Researcher: This site on the UPF0237 protein RUM_06200 mixes greasy side chains with hydroxyls and histidines, across strands and a helix near the chain's end. How does an antibody cover the nonpolar surface while satisfying the polar groups?

The target is: MRAVVTVIGKDNVGILHQVSGICAEYRANVIEVTQSVLQDLFAMIMLVDISAMTTDFAVLSDRMNQLGEELGLSIHTMHEDIFNSMHRI

The starting Fv is: VH: EVQLQQSGPELVKPGASVKMSCKASGYSFIVSIMHWVKQKPGQGLEWIGFISLFFDDIKYNEKFKGKATLTSDKSSSTAYMELSSLTSKDSAVYYCARIDIIEPRMDYWGQGTTLTVSS VL: DVLMTQTPLSLPVSLGDQASISCRSSQSLLIRDEVNVLEWYLQKPGQSPKLLIYKASNRASGVPDRFSGSGSGTDFTLKISRVEAEDLGVYYCFQHGSSPLTFGGGTKLEIK

This is the structural model for those sequences.
Amino acid sequence: MRAVVTVIGKDNVGILHQVSGICAEYRANVIEVTQSVLQDLFAMIMLVDISAMTTDFAVLSDRMNQLGEELGLSIHTMHEDIFNSMHRI
Amino acid sequence: EVQLQQSGPELVKPGASVKMSCKASGYSFIVSIMHWVKQKPGQGLEWIGFISLFFDDIKYNEKFKGKATLTSDKSSSTAYMELSSLTSKDSAVYYCARIDIIEPRMDYWGQGTTLTVSS
Amino acid sequence: DVLMTQTPLSLPVSLGDQASISCRSSQSLLIRDEVNVLEWYLQKPGQSPKLLIYKASNRASGVPDRFSGSGSGTDFTLKISRVEAEDLGVYYCFQHGSSPLTFGGGTKLEIK
């Protein structure tokens, strides 16, 4: 089963490292990373396999939100099927 | 504040094509997904499709494949819809509506473009 | 295609009354036993649709608390606890769980 992590905000050093580090901590496997910069806006979407996670989805989501608050970024986590309902279907 | 400004009304002849626009301001266009919706006079709403600028992805309602073509111009923050082989059944108001990549809901709508197809 | 059926088609009410509008989907809109991918819109005369409710029960920014959404799966309800003149228009439910995305047929709120 897969989740989507979205990161939006002003570009900072090491954003990918920190987000993927949280994924590794929870045994969530990063499948794909797509990023784009438009003017000063950084946007990254990370597709993550959460099938082998030992914790609940909510724990991952809360931890990512906390990272966003620490870095001044908008970081959100949602199940892939919810993300796709209006974004990619 | 987010705003979507659509192009003005169109009066066209059957068999022609028309290209209408939806210009976005107040947010980054590239992190948006632009939806298009049809409303015939006195009738309900019908989803046409979307164009995602972040994923370079386009999805059509099967009913509108071959009728509608969605494009965009990132440098001008403008989404376009072209309707081809027009008939009187295409006379309607057409709306654009946007979703950002975080929350899947259409929270901002353009004012609509009225298309009249008349002989 | 997911069929969205709204009842009633027309709803005459007096100012101050409660109004209740039903939306039924031909398949469940509940994703992962967690999120209903169902929205409610109001289209006032001469205006674009405006979002009222998302995820079946969450009010959009700036929507008065007299509007509430409820339901799950296939049966959903929009309630207006105390109808005001500014509430006139056509209400649409909308699903985004399956392509093509589909709207209900609309319910016209008329003040009588």

Modeller: Every structure and binding change here comes from computation, and none from measurement. H: and L: mark the antibody's heavy and light chains, target residues have no prefix, and numbering is sequential along each chain.

Initially, H:Phe54 and H:Ile102 lie against the strands. Other heavy-chain residues surround Met86 and His87 in the helix, while the light chain covers His79, Asp81, Ile82 and Ser85.

Researcher: Does H:Ile33→Asp/H:Ile99→Thr/H:Ile102→Glu outperform the starting design?

Modeller: No, predicted binding is on par. H:Asp33 replaces packing against His87 with a hydrogen bond, and H:Glu102 bonds to Ser74 while staying against Ile8 and His76. H:Thr99 loses the contact with Met86, so gains and losses may cancel. The start remains our working design.

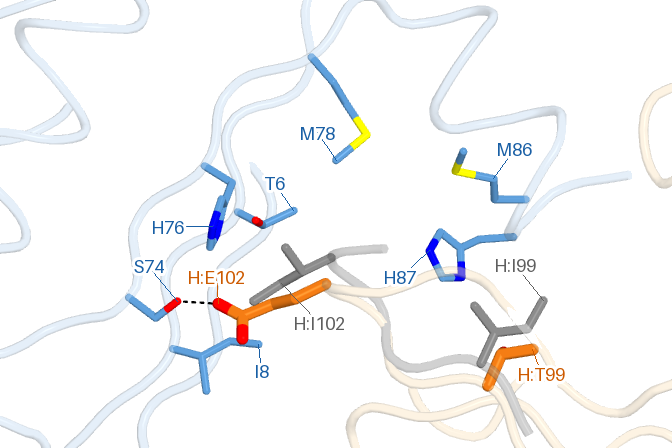
H:Ile102→Glu and H:Ile99→Thr near Ser74, His76, Met86 and His87, with old side chains gray, new ones orange and target residues blue. Only one of the repeated predictions is pictured each time, with dashes for its possible hydrogen bonds; only those that persist from model to model count as bonds in the text.

Researcher: If we introduce H:Phe54→Leu/H:Arg105→Leu, should we expect improvement?

Modeller: No, expect a decline. In CDR-H2, H:Phe54 spans Thr34, Gln35, Ser36, Ala43 and Ile45, whereas H:Arg105 only grazes Met86. Losing the ring is the likelier cause, but the mutant cannot be placed reliably on the target.

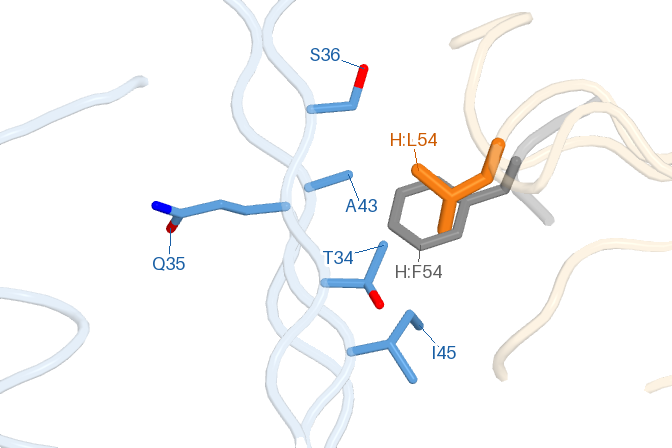
H:Phe54→Leu beside Thr34, Gln35, Ser36, Ala43 and Ile45.

Researcher: After L:Ile31→Asn/L:His96→Ile, does the antibody bind more or less avidly?

Modeller: Far less avidly, by prediction. L:Ile31 normally rests against Asp81 and Ile82, while L:His96 hydrogen-bonds to Ser85 and touches Met86. Asparagine is less greasy, and an isoleucine side chain cannot hydrogen-bond, so either could hurt. The new contacts are too uncertain to read.

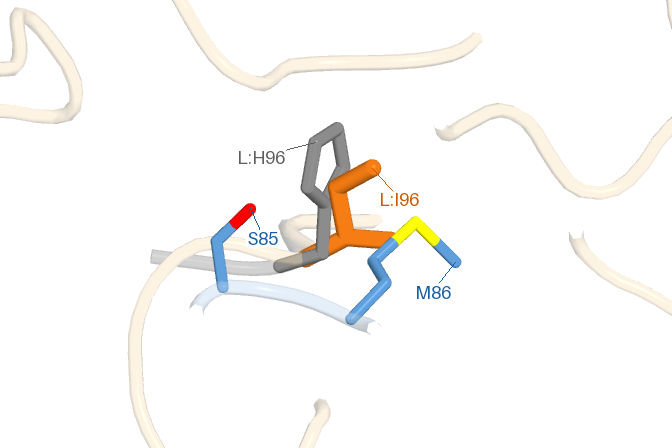
L:His96→Ile near Ser85 and Met86, with the mutant overlaid on the working design's pose.

Researcher: With L:Arg32→Glu/L:Gly97→Arg, is the complex more or less stable?

Modeller: Less stable, as modelled. L:Arg32 contacts Met1 and Asp81 and hydrogen-bonds to His79. Glutamate keeps only packing against His79 and brings negative charge near Asp81, suggesting repulsion. L:Gly97 skims Ser85, and its replacement finds no lasting partner.

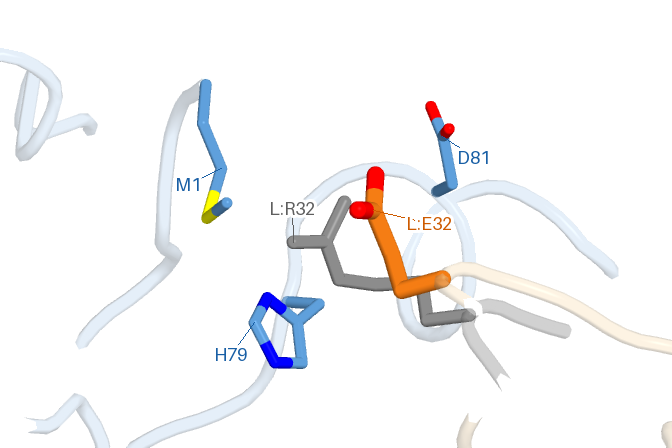
L:Arg32→Glu beside Met1, His79 and Asp81.

Researcher: What does H:Ser28→Thr/H:Ile101→Leu/L:Ser99→Phe do to the strength of the complex?

Modeller: Nothing notable is predicted. H:Thr28 settles against Leu41, but H:Leu101 keeps only its His87 packing, giving up Ile8, Ile45 and a backbone hydrogen bond. Both L:Phe99 and H:Phe50 are out of contact with Ile89 now. The contacts don't explain why these losses cost so little.

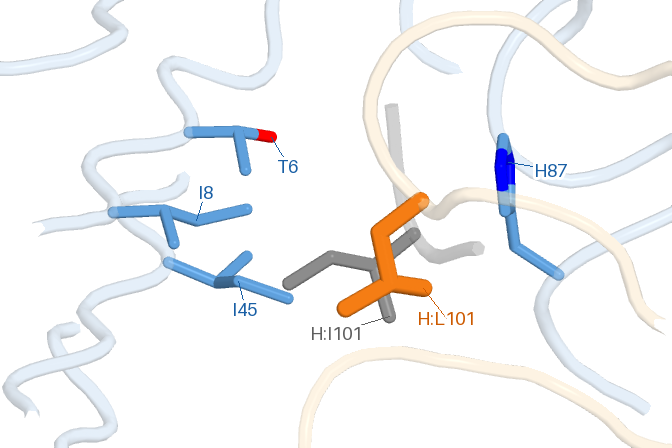
H:Ile101→Leu among Thr6, Ile8, Ile45 and His87.

Researcher: Verdict on H:Ile102→Thr/L:Leu101→Val?

Modeller: Neutral, by prediction. Threonine lies against Ile8 and His76 as isoleucine does, and either light-chain residue just brushes Ser85. A smaller, more polar residue seems tolerated at H:102, but its hydroxyl gains no bond.

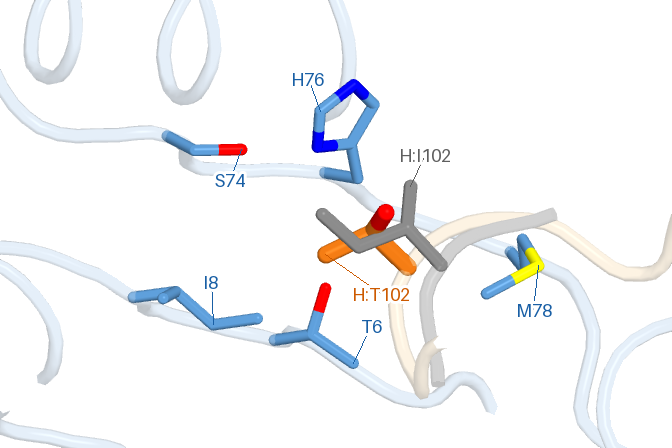
H:Ile102→Thr near Thr6, Ile8, Ser74 and His76.

Researcher: Does H:Phe29→Met/H:Ile102→Gln outperform the working design?

Modeller: Yes, it is predicted to bind better. H:Gln102, in CDR-H3, retains the Ile8 and His76 packing and hydrogen-bonds to the side chains and backbones of Thr6 and Ser74. Its own backbone bonds to His76, and H:Ile30 picks up Ser36 and Val37. Neither residue at H:29 steadily touches the target, so glutamine is the likelier contributor, though it isn't tested alone. Both substitutions enter the working design.

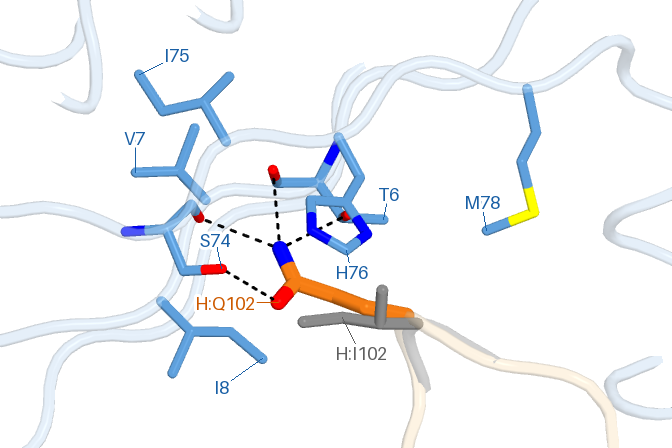
H:Ile102→Gln beside Thr6, Ile8, Ser74 and His76.

Researcher: Should we expect improvement from H:Ile30→Trp/H:Gln102→Asn?

Modeller: No, expect weaker binding. Tryptophan adds Leu41 and Ala43 to the contacts at H:30. Asparagine still bonds to the Thr6 and Ser74 side chains, but the bonds involving backbone disappear. Being a methylene shorter may leave its amide out of reach, although the bulky tryptophan could also be responsible.

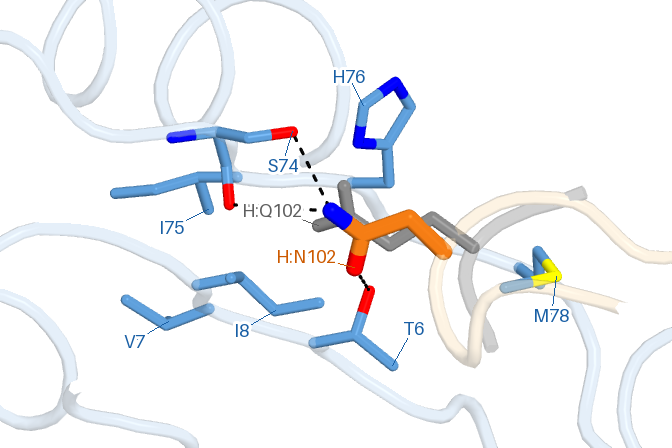
H:Gln102→Asn near Thr6, Ile8, Ser74 and His76.

Researcher: After H:Val31→Phe/H:Phe55→Met, is binding more or less avid?

Modeller: Apparently neither; computed binding looks unchanged. H:Phe31 trades Ile8 for Ala43 and keeps Leu41. H:Met55 preserves the ring's contacts with Ile45, Phe83 and Arg88 and adds His87, while H:Ile30 loses Ser36 and Val37. It looks like an even exchange of packing.

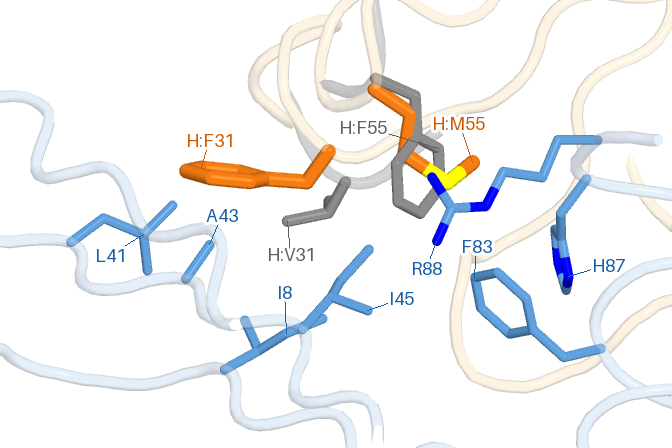
H:Phe55→Met and H:Val31→Phe among Ile8, Leu41, Ile45, Phe83 and Arg88.

Researcher: Would H:Ile33→Ser/H:Ile99→Val make the complex more or less stable?

Modeller: Far more stable, in the prediction. H:Ser33 hydrogen-bonds to His87 where isoleucine only packs, and H:Val99 still touches Met86 and His87. H:Phe50 gains Met86, and H:Pro104 gains Met78 and Ile82, although H:Ile30 loses Ser36 and Val37 and H:Ile101 loses its backbone bond to His87.

Smaller side chains may let the helix seat better. The earlier mutant with H:Asp33 and H:Thr99 also bonds to His87 but gives up Met86 packing, so staying nonpolar at H:99 or uncharged at H:33 may matter. Both substitutions carry forward.

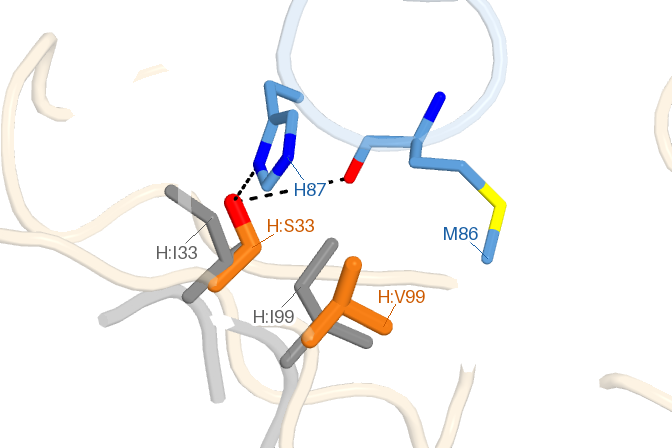
H:Ile99→Val and H:Ile33→Ser beside Met86 and His87.

Researcher: What does H:Phe50→Gln/H:Ser52→Gln/L:Ile31→Arg do to the complex?

Modeller: Nothing notable to its predicted strength. H:Gln50 replaces aromatic packing along Met86, His87 and Arg88 with a bond to the Met86 backbone and contact with Ile89. The bond from H:52 moves from His87's backbone to its side chain, and L:Arg31 reaches Asp81 as well as Ile82. However, H:Ser33 loses its His87 bond, so interactions seem mostly redistributed.

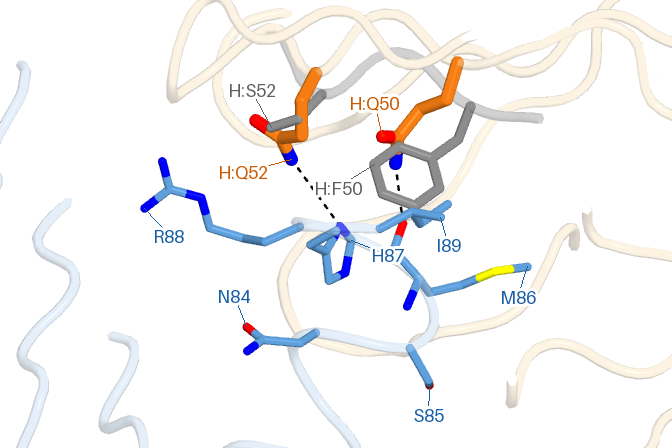
H:Phe50→Gln and H:Ser52→Gln near Met86, His87, Arg88 and Ile89.

Researcher: Verdict on H:Asp100→Gln/H:Gln102→Trp?

Modeller: Detrimental to predicted binding. H:100 bonds to His87 through its backbone with either side chain. Tryptophan covers Ile8 and His76 but forfeits the hydrogen bonds of H:Gln102, which plausibly explains the decline. H:Ile101 also loses Phe83, and L:His96 its side-chain bond to Ser85.

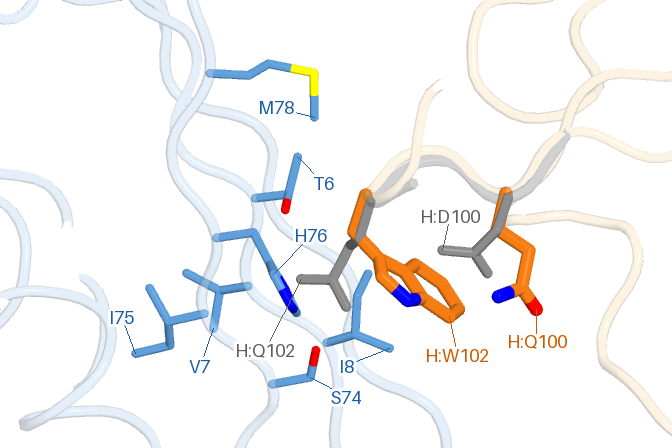
H:Gln102→Trp and H:Asp100→Gln with Thr6, Ile8, Ser74 and His76.

Researcher: Does H:Ser52→Pro/H:Phe54→Tyr outperform the working design?

Modeller: No, its predicted binding is far worse. Proline cannot donate serine's hydrogen bond to the His87 backbone. Tyrosine retains only Ile45 from phenylalanine's broad patch, perhaps because its hydroxyl fits poorly. The salt bridge from H:Asp57 to Arg88 also goes, and new packing elsewhere against Leu41 and Ile89 apparently cannot compensate.

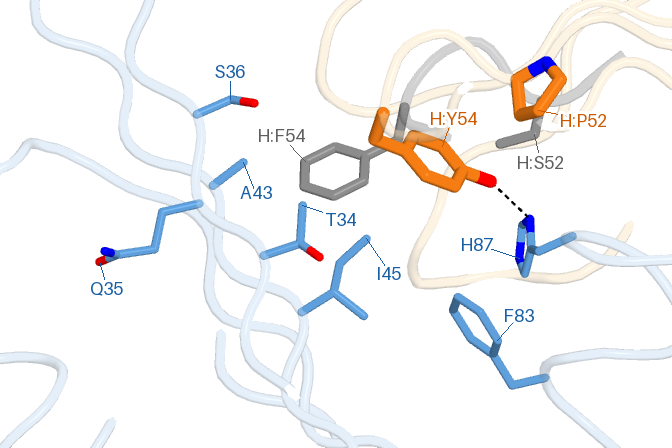
H:Phe54→Tyr and H:Ser52→Pro near Thr34, Ser36, Ile45 and His87.

Researcher: If we introduce H:Phe54→Thr/H:Phe55→Trp, should binding improve?

Modeller: No, expect a large decline. H:Trp55 maintains contact with Ile45, Phe83 and Arg88, but little H:Thr54 scarcely reaches Ile45 and leaves the rest of the ring's patch. That points to H:54 as the probable cause.

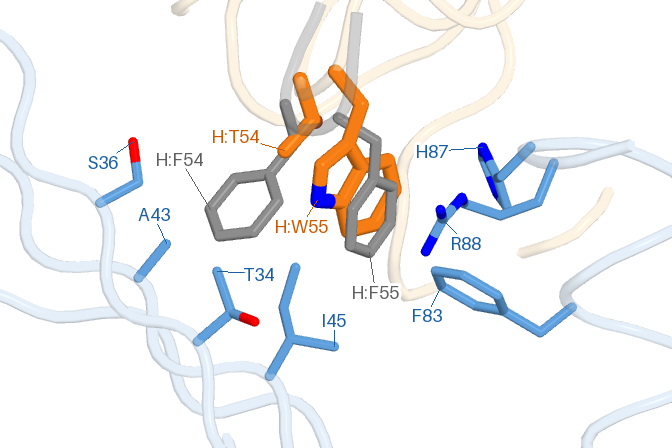
H:Phe55→Trp and H:Phe54→Thr among Thr34, Ile45, Phe83 and Arg88.

Researcher: After H:Met29→Phe/H:Ser52→Asn/L:Leu101→Ile, does the antibody bind more or less avidly?

Modeller: More avidly, the prediction suggests. H:Asn52 both hydrogen-bonds to and lies against His87, replacing serine's bond to its backbone. H:29 returns to phenylalanine, still without steady contact, and L:101 remains at the fringe of Ser85 and Met86. Asparagine makes the clearest difference in contacts, though its effect isn't isolated. All three join the working design.

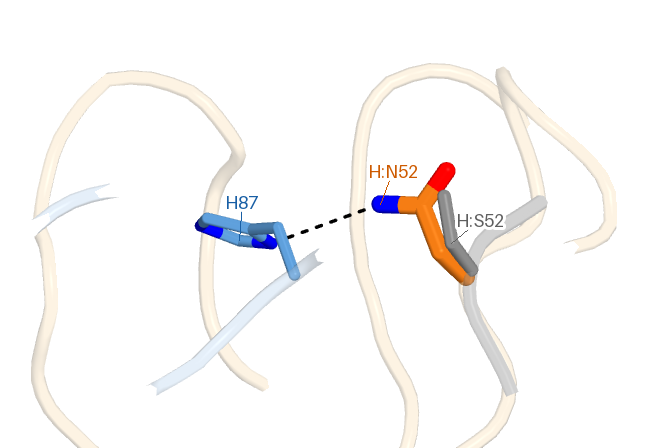
H:Ser52→Asn beside His87.

Researcher: With H:Phe50→Tyr/H:Phe54→Arg, is the complex more or less stable?

Modeller: Much less stable, as modelled. H:Tyr50 gains a bond to the His87 backbone but loses Met86. H:Arg54 offers a bond to Ser36 in place of all the ring's packing. Nearby, H:Phe55 leaves Phe83 and Arg88, and H:Asn52 stops packing against His87. The new bonds seem a poor trade for that coverage.

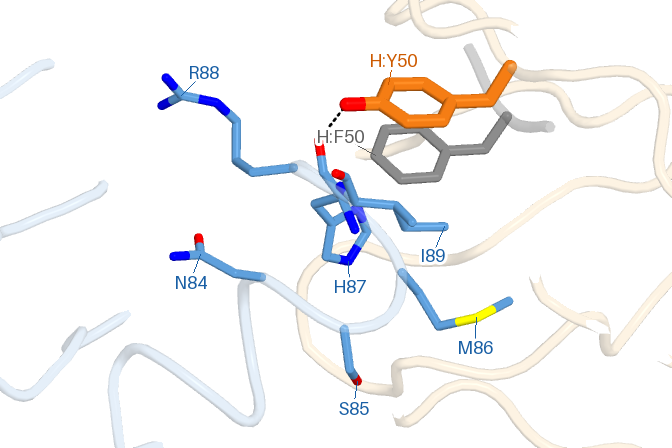
H:Phe50→Tyr near Met86, His87 and Arg88.

Researcher: Which design is best overall?

Modeller: The one carrying H:Ile33→Ser/H:Ser52→Asn/H:Ile99→Val/H:Ile102→Gln/L:Leu101→Ile. It is predicted to bind far better than the start, with a confidently modelled interface.

Its sequence is: VH: EVQLQQSGPELVKPGASVKMSCKASGYSFIVSSMHWVKQKPGQGLEWIGFINLFFDDIKYNEKFKGKATLTSDKSSSTAYMELSSLTSKDSAVYYCARVDIQEPRMDYWGQGTTLTVSS VL: DVLMTQTPLSLPVSLGDQASISCRSSQSLLIRDEVNVLEWYLQKPGQSPKLLIYKASNRASGVPDRFSGSGSGTDFTLKISRVEAEDLGVYYCFQHGSSPITFGGGTKLEIK

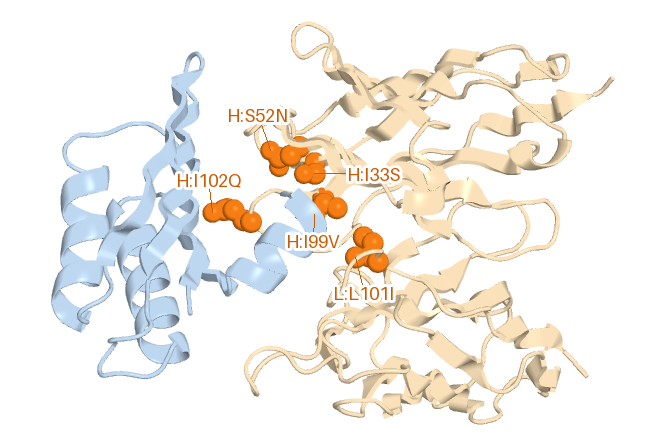
The whole final complex, with the target pale blue, the antibody pale orange and side chains that differ from the start as orange spheres.

Researcher: What does this target want from a binder?

Modeller: On the strands, the predictions favor phenylalanine at H:54, covering the patch around Thr34 and Ile45, and glutamine at H:102, whose amide reaches Thr6 and Ser74. Around Met86 and His87, they favor compact, neutral hydrogen-bonding residues, H:Ser33 and H:Asn52, beside nonpolar H:Val99 and H:Phe50. The favored design also keeps L:His96 on Ser85 and L:Ile31 on Ile82, and pairs L:Arg32 with Asp81 and H:Asp57 with Arg88. H:55 and H:101 appear to tolerate some nonpolar alternatives.

The predictions argue against replacing H:Phe54, since every such mutant fares worse. They also disfavor trading H:Gln102 for asparagine or tryptophan, placing proline at H:52, removing L:His96, or putting an acid near Asp81. Because the substitutions come in groups, each single-position preference remains an inference.